Substitutions in a nanobody against a DUF3788 domain protein

The site on this DUF3788 domain-containing protein from Bacillota posed a mixed chemical problem. One loop carried glycines and lysines, another displayed tyrosine, histidine and aspartate, and nearby strands added aromatic and methionine side chains. A binder had to cover nonpolar surface while accommodating both signs of charge.

Target sequence: MENIKREELEKLVEIDKVNTFYNIVNEITKLYDMEQVWNNGGKKWTYEYKFRKSGKTLCAFYFKDNTLGFMIIFGKDERSKLEEIRNELSSDVLETYDNAQTYHDGKWVMFDITDNSILEDLKKLLLIKRKPNRK

Starting nanobody: QVQLVESGGGLVQAGGSLRLSCAASGIISSIYDMGWYRQAPGKERELVAGIYSSDGKQYYADSVKGRFTISRDNAKNTVYLQMNSLKPEDTAVYYCAALERGPVRDAYWGQGTQVTVSS

Co-folded model of the target and the binder:
Amino acid sequence: MENIKREELEKLVEIDKVNTFYNIVNEITKLYDMEQVWNNGGKKWTYEYKFRKSGKTLCAFYFKDNTLGFMIIFGKDERSKLEEIRNELSSDVLETYDNAQTYHDGKWVMFDITDNSILEDLKKLLLIKRKPNRK
Amino acid sequence: QVQLVESGGGLVQAGGSLRLSCAASGIISSIYDMGWYRQAPGKERELVAGIYSSDGKQYYADSVKGRFTISRDNAKNTVYLQMNSLKPEDTAVYYCAALERGPVRDAYWGQGTQVTVSS
């Protein structure tokens, strides 16, 4: 899929969410040198923006009308690591995590992104999946 | 677009057996996986067993391996859960789920069927 322009994102979500999206993408890019790819969002979303390297996905953003989502998938070992840092995470992040359904291929956790308030917690969660490869 | 109807739940003594059925209807071409989950009071809904549409490969929660068997009848778009050697801790509402193909985990859920195992 071709790069999605800011104007197209602004047709789906409020400008503050578009600004938040770009800020979070920039913060992740400072830590991780990875492929960043736009994809079709499937049946229920419009766009997917995925961070991946060597066929492995770190995280992805999802857009639909009035909604910006941020997805992390936690495998069994990663869920165990999260429990070790549980007391470092905010109650809002933990509520979203604890309420997500675990399937056979992982715990698929979708965060509703409205602002930058959980950004530091998101960075802690990404560290569980992969060490930064940038300084 | 997908409707799931469970049946076969009930009351059974420990050591007994039950067979659950889940019939799927609607637009099922996008479903890549069907399975069973269960929820006991005050607990999170957990995986029990599932089966892939493409190759029929099965997967099970550790707590039910060797006791439960999932199977599928493609002609009827129905999955079955044969539950043997039932224990009181198997008591829960059992839900059928159909996982839709796509970039996010999206599931259709049935209304659930109660299984109660008495000692």

All structures and binding outcomes here were computed, not measured. Residues were numbered sequentially along each chain, without an antibody scheme. Each variant was built on, and compared with, the template, meaning the best design up to that point.

The first variant changed tyrosine 52 to phenylalanine in CDR2, where the tyrosine had packed against target His104 and hydrogen-bonded to it. It was a better predicted binder and became the template. Phe52 kept the packing, while binder Tyr32 replaced Tyr59 as a hydrogen-bond partner of the histidine and binder Val104 reached target Met110. The hydroxyl was apparently dispensable.

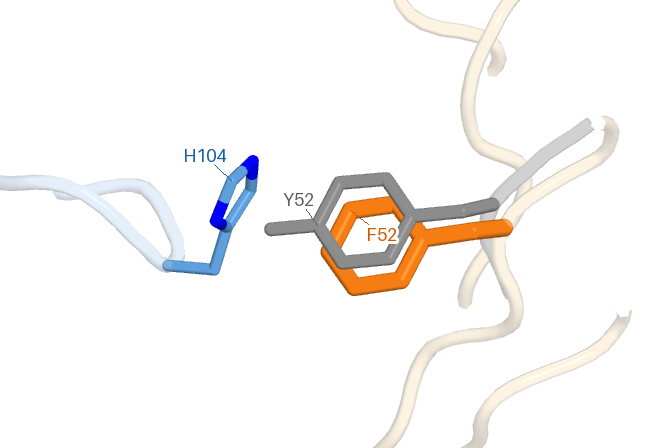
Tyrosine 52 to phenylalanine beside target His104, with the old side chain gray, the new one orange and the target blue. These views use one predicted model apiece and draw its polar contacts as dashes; the text goes by what most predictions agree on, which may be fewer bonds.

Next came aspartate 33 to threonine (CDR1), tyrosine 59 to serine (CDR2) and valine 104 to phenylalanine (CDR3). Asp33 had grazed target His104, Tyr59 had leaned on it, and Val104 had nestled against target Trp45, Tyr62, Met71 and Met110. Together they gave a much poorer predicted binder. In a shifted pose, Thr33 and Ser59 both hydrogen-bonded to His104, but Phe104 touched only target Gly41. The ring may have been too large for the valine's hydrophobic niche, though no substitution was tested alone.

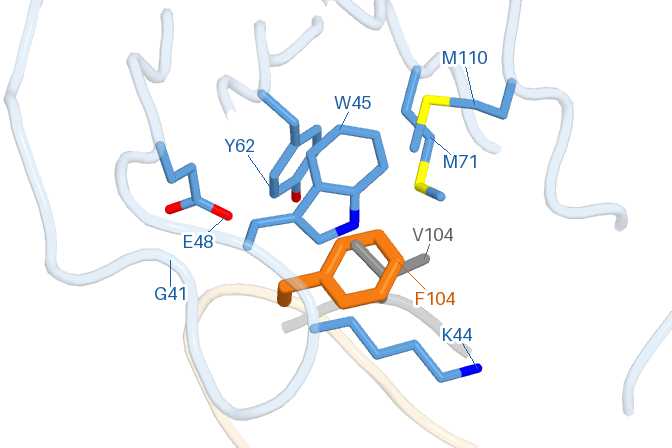
Valine 104 to phenylalanine among target Gly41, Trp45, Tyr62, Met71 and Met110.

Phenylalanine 52 to asparagine replaced the ring lying against target His104. This variant was a poorer predicted binder. Asn52 found no lasting contact, and although binder Asp33 now hydrogen-bonded to the histidine, that seemed not to make up for the aromatic packing.

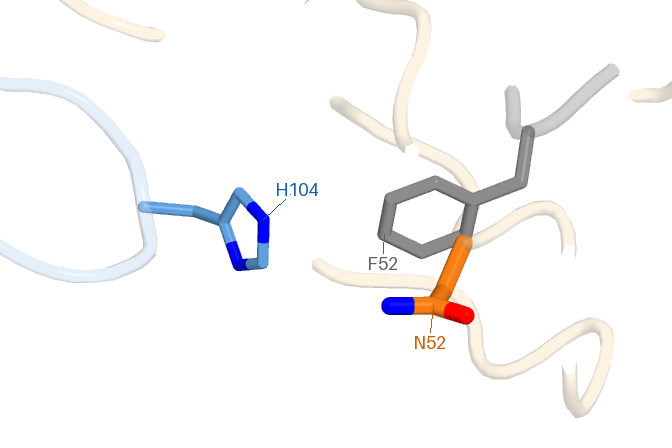
Phenylalanine 52 to asparagine near target His104.

Arginine 105 to leucine altered a CDR3 residue that had packed on target Tyr103 and Trp108 and formed a salt bridge with target Asp105. A poorer predicted binder resulted. Leucine still met both rings but could not pair with the aspartate, suggesting that nonpolar contact alone was insufficient.

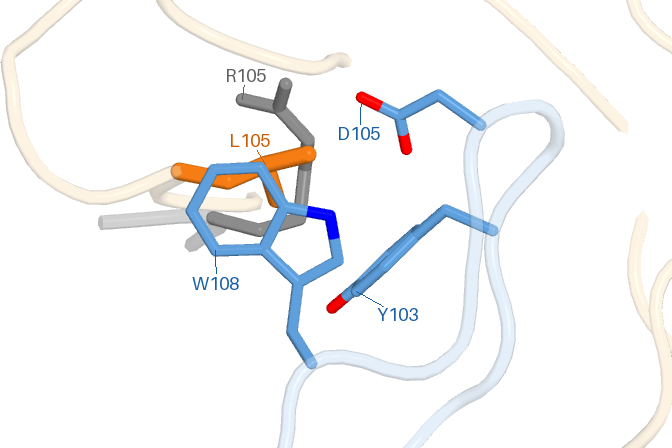
Arginine 105 to leucine with target Tyr103, Asp105 and Trp108.

Arginine 105 to lysine tested the same salt bridge and ring contacts. It too was a poorer predicted binder. Lysine kept them all, although binder Tyr32 lost its hydrogen bond to target His104, as it had with leucine. Arginine's flat guanidinium group may have suited the aromatic surroundings better than an amine.

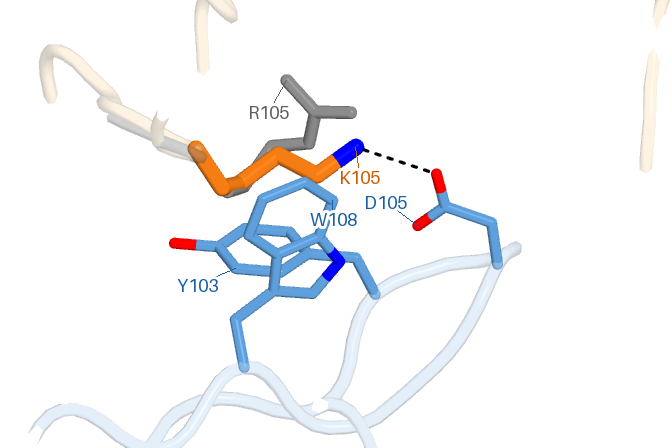
Arginine 105 to lysine with target Tyr103, Asp105 and Trp108.

Alanine 107 to leucine enlarged a CDR3 side chain resting on target Tyr103. The variant was a far poorer predicted binder, and no reliable complex emerged. There may have been too little room for leucine beside the ring.

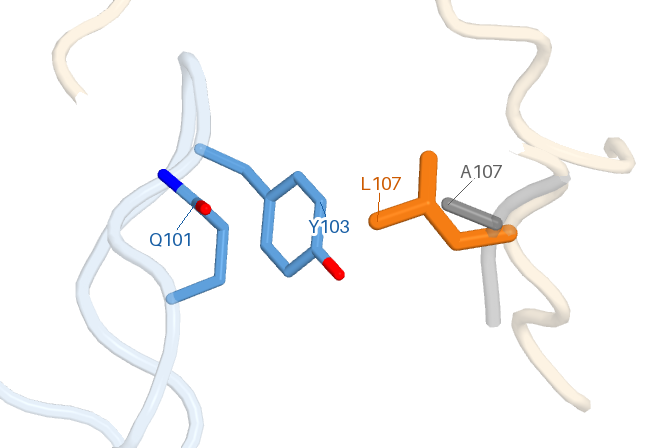
Alanine 107 to leucine, laid onto the template's pose, near target Gln101 and Tyr103.

Another variant combined phenylalanine 52 to tryptophan with glutamate 100 to aspartate and aspartate 106 to glutamate in CDR3. Phe52 had touched target His104, while Glu100 and Asp106 had formed salt bridges with target Lys43 and Lys44, respectively. The combination was a much poorer predicted binder. The nanobody moved, with Trp52 still on the histidine, Asp100 disengaged and Glu106 hydrogen-bonding to the lysines' backbone. Both salt bridges vanished despite unchanged charges, so side-chain length possibly mattered, though the three effects could not be separated.

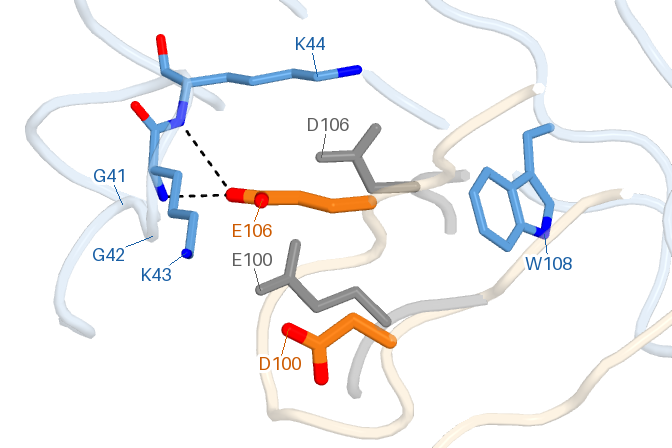
Aspartate 106 to glutamate and glutamate 100 to aspartate near target Gly42, Lys43 and Lys44, with the old binder laid onto the new pose.

Aspartate 33 to glutamate was then joined by glycine 102 to aspartate and alanine 107 to proline, both in CDR3. Asp33 had skimmed target His104, Gly102 had lacked a stable contact, and Ala107 had rested on target Tyr103. This was a better predicted binder, and all three passed into the template. Glu33 remained peripheral, Pro107 kept the tyrosine contact, and Asp102 packed on target Gly42 and hydrogen-bonded to the Lys43 backbone. An acid plausibly suited that lysine-rich loop, and proline may have stiffened CDR3, but neither was isolated.

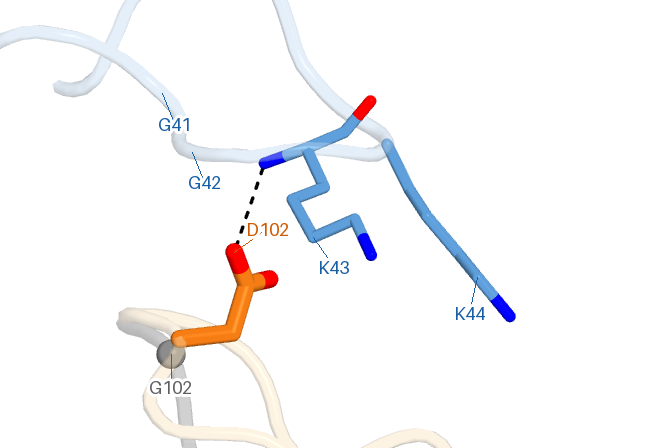
Glycine 102 to aspartate beside target Gly41, Gly42, Lys43 and Lys44.

Arginine 105 to serine shortened the side chain spanning target Tyr103, Asp105 and Trp108. It made a far poorer predicted binder. Serine only brushed target Lys44 and Trp108, and binder Pro103 and Val104 lost some packing. Giving up both charge and reach probably explained the larger penalty than with leucine or lysine.

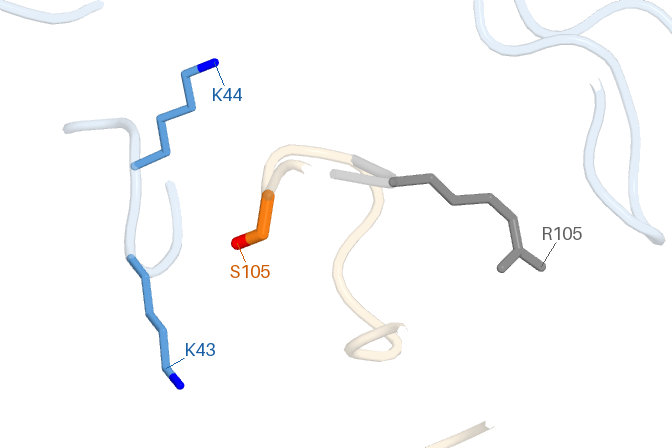
Arginine 105 to serine near target Lys43 and Lys44, with the old binder laid onto the new pose.

Glutamate 100 to tryptophan replaced the acid paired with target Lys43. The result was a much poorer predicted binder. Tryptophan lay against the lysine, but that packing was apparently no substitute for the salt bridge.

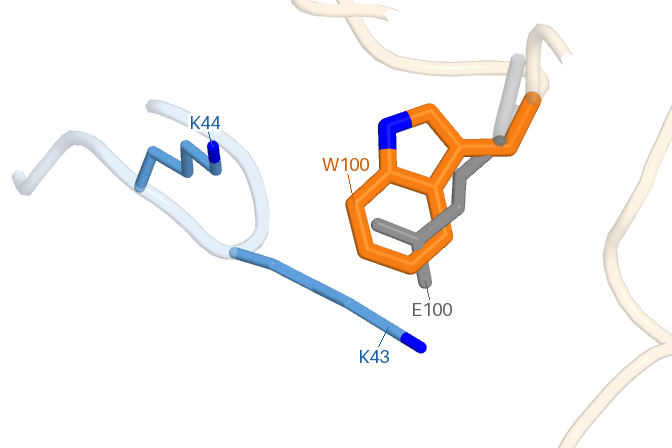
Glutamate 100 to tryptophan beside target Lys43 and Lys44.

Phenylalanine 52 to serine, tyrosine 59 to arginine and aspartate 102 to tyrosine were made together. Phe52 had only lightly touched target His104 in this template, Tyr59 had packed on it, and Asp102 had held target Gly42 and the Lys43 backbone. The trio gave a far poorer predicted binder, without a dependable pose. Disturbing contacts with both target loops may have been too much, but no single cause could be assigned.

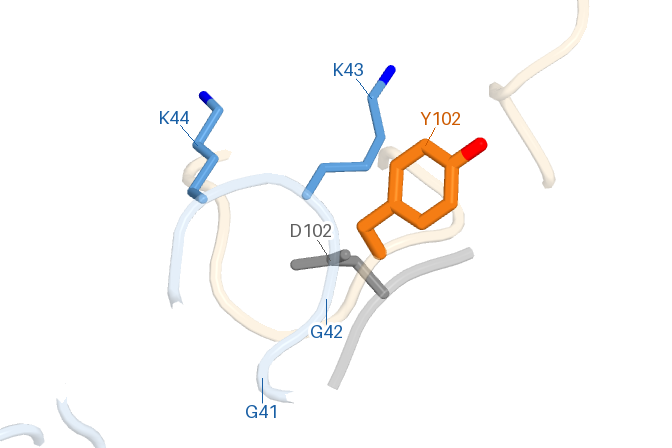
Aspartate 102 to tyrosine, laid onto the template's pose, near target Gly42, Lys43 and Lys44.

Glutamate 33 to serine changed a residue in marginal contact with target His104. This variant was a better predicted binder and took over as the template. The pose shifted, Ser33 and the backbone of binder Met34 hydrogen-bonded to His104, and binder Tyr32 engaged target Asp105. A small neutral side chain probably let CDR1 approach a loop that carried its own acid.

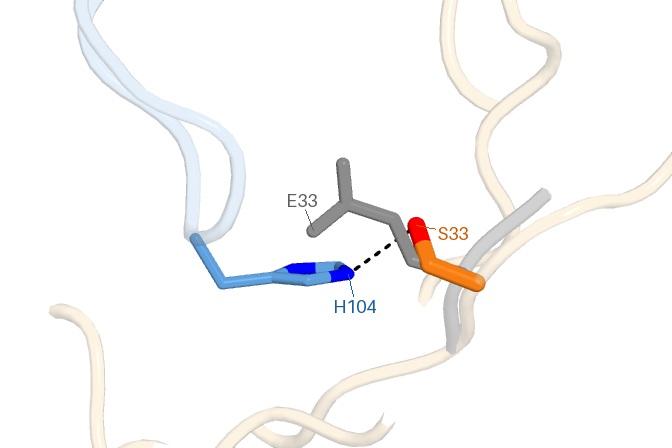
Glutamate 33 to serine beside target His104, with the old binder laid onto the new pose.

Isoleucine 51 to leucine rearranged a CDR2 side chain that scarcely reached target His104. It proved a much poorer predicted binder, with no trustworthy pose. The contacts did not explain this, though altered packing within the nanobody was possible.

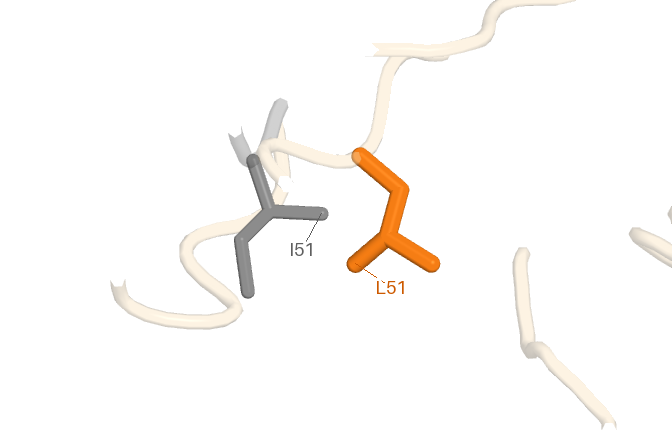
Isoleucine 51 to leucine, with no target residue near enough to draw.

Leucine 99 to lysine affected a CDR3 residue packed against target Tyr103, His104 and Asp105. A far poorer predicted binder followed, and the complex could not be placed with confidence. Despite the nearby aspartate, burying a charge against the rings was probably costly.

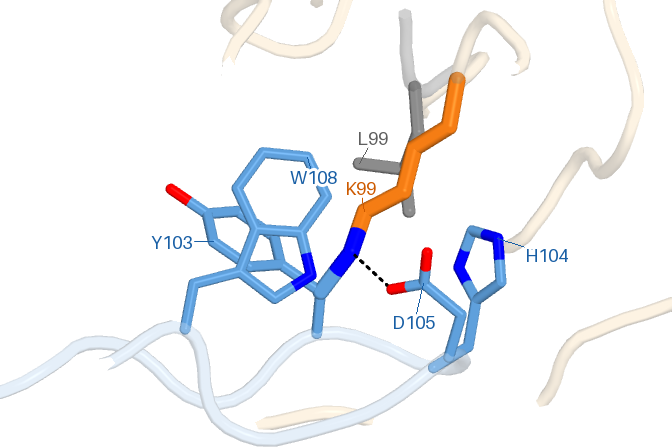
Leucine 99 to lysine among target Tyr103, His104, Asp105 and Trp108.

Arginine 105 to phenylalanine replaced a side chain that now paired with target Asp105 and lay on Trp108. This was a much poorer predicted binder, lacking a credible pose. A rigid ring could not form the salt bridge and may have fitted badly.

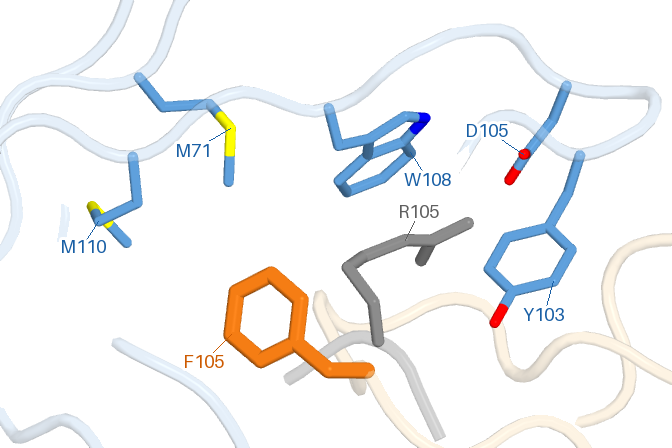
Arginine 105 to phenylalanine, laid onto the template's pose, near target Tyr103, Asp105 and Trp108.

The best design overall carried Ser33, Phe52, Asp102 and Pro107. It was a far better predicted binder than the starting nanobody, with a confidently modelled interface.

Final nanobody: QVQLVESGGGLVQAGGSLRLSCAASGIISSIYSMGWYRQAPGKERELVAGIFSSDGKQYYADSVKGRFTISRDNAKNTVYLQMNSLKPEDTAVYYCAALERDPVRDPYWGQGTQVTVSS

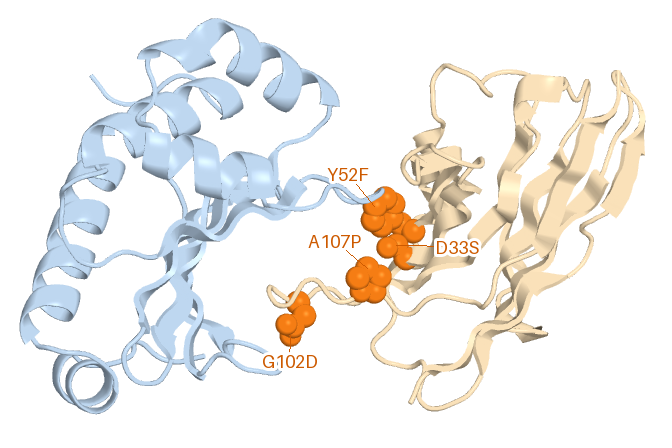
The final complex, with the target pale blue, the binder pale orange and side chains that differ from the start as orange spheres.

The predictions favored a binder that gripped both target loops. Around target Tyr103, His104 and Asp105, they preferred a small hydroxyl side chain at binder position 33, phenylalanine at 52, leucine at 99 and a compact residue at 107, supported by Tyr32 and framework Tyr37 and Leu47. Arginine at 105, linking target Asp105 and Trp108, surpassed every replacement tried. Target Lys43 was best met by binder Glu100 and, less certainly, Asp102. Binder Pro103 covered target Trp45 and Tyr62, and framework Asp62 paired with target Lys76. The predictions argued against removing the charges at binder positions 100 and 105, adding one at 99, disturbing Ile51, or placing a bulky side chain at 107 and possibly 104.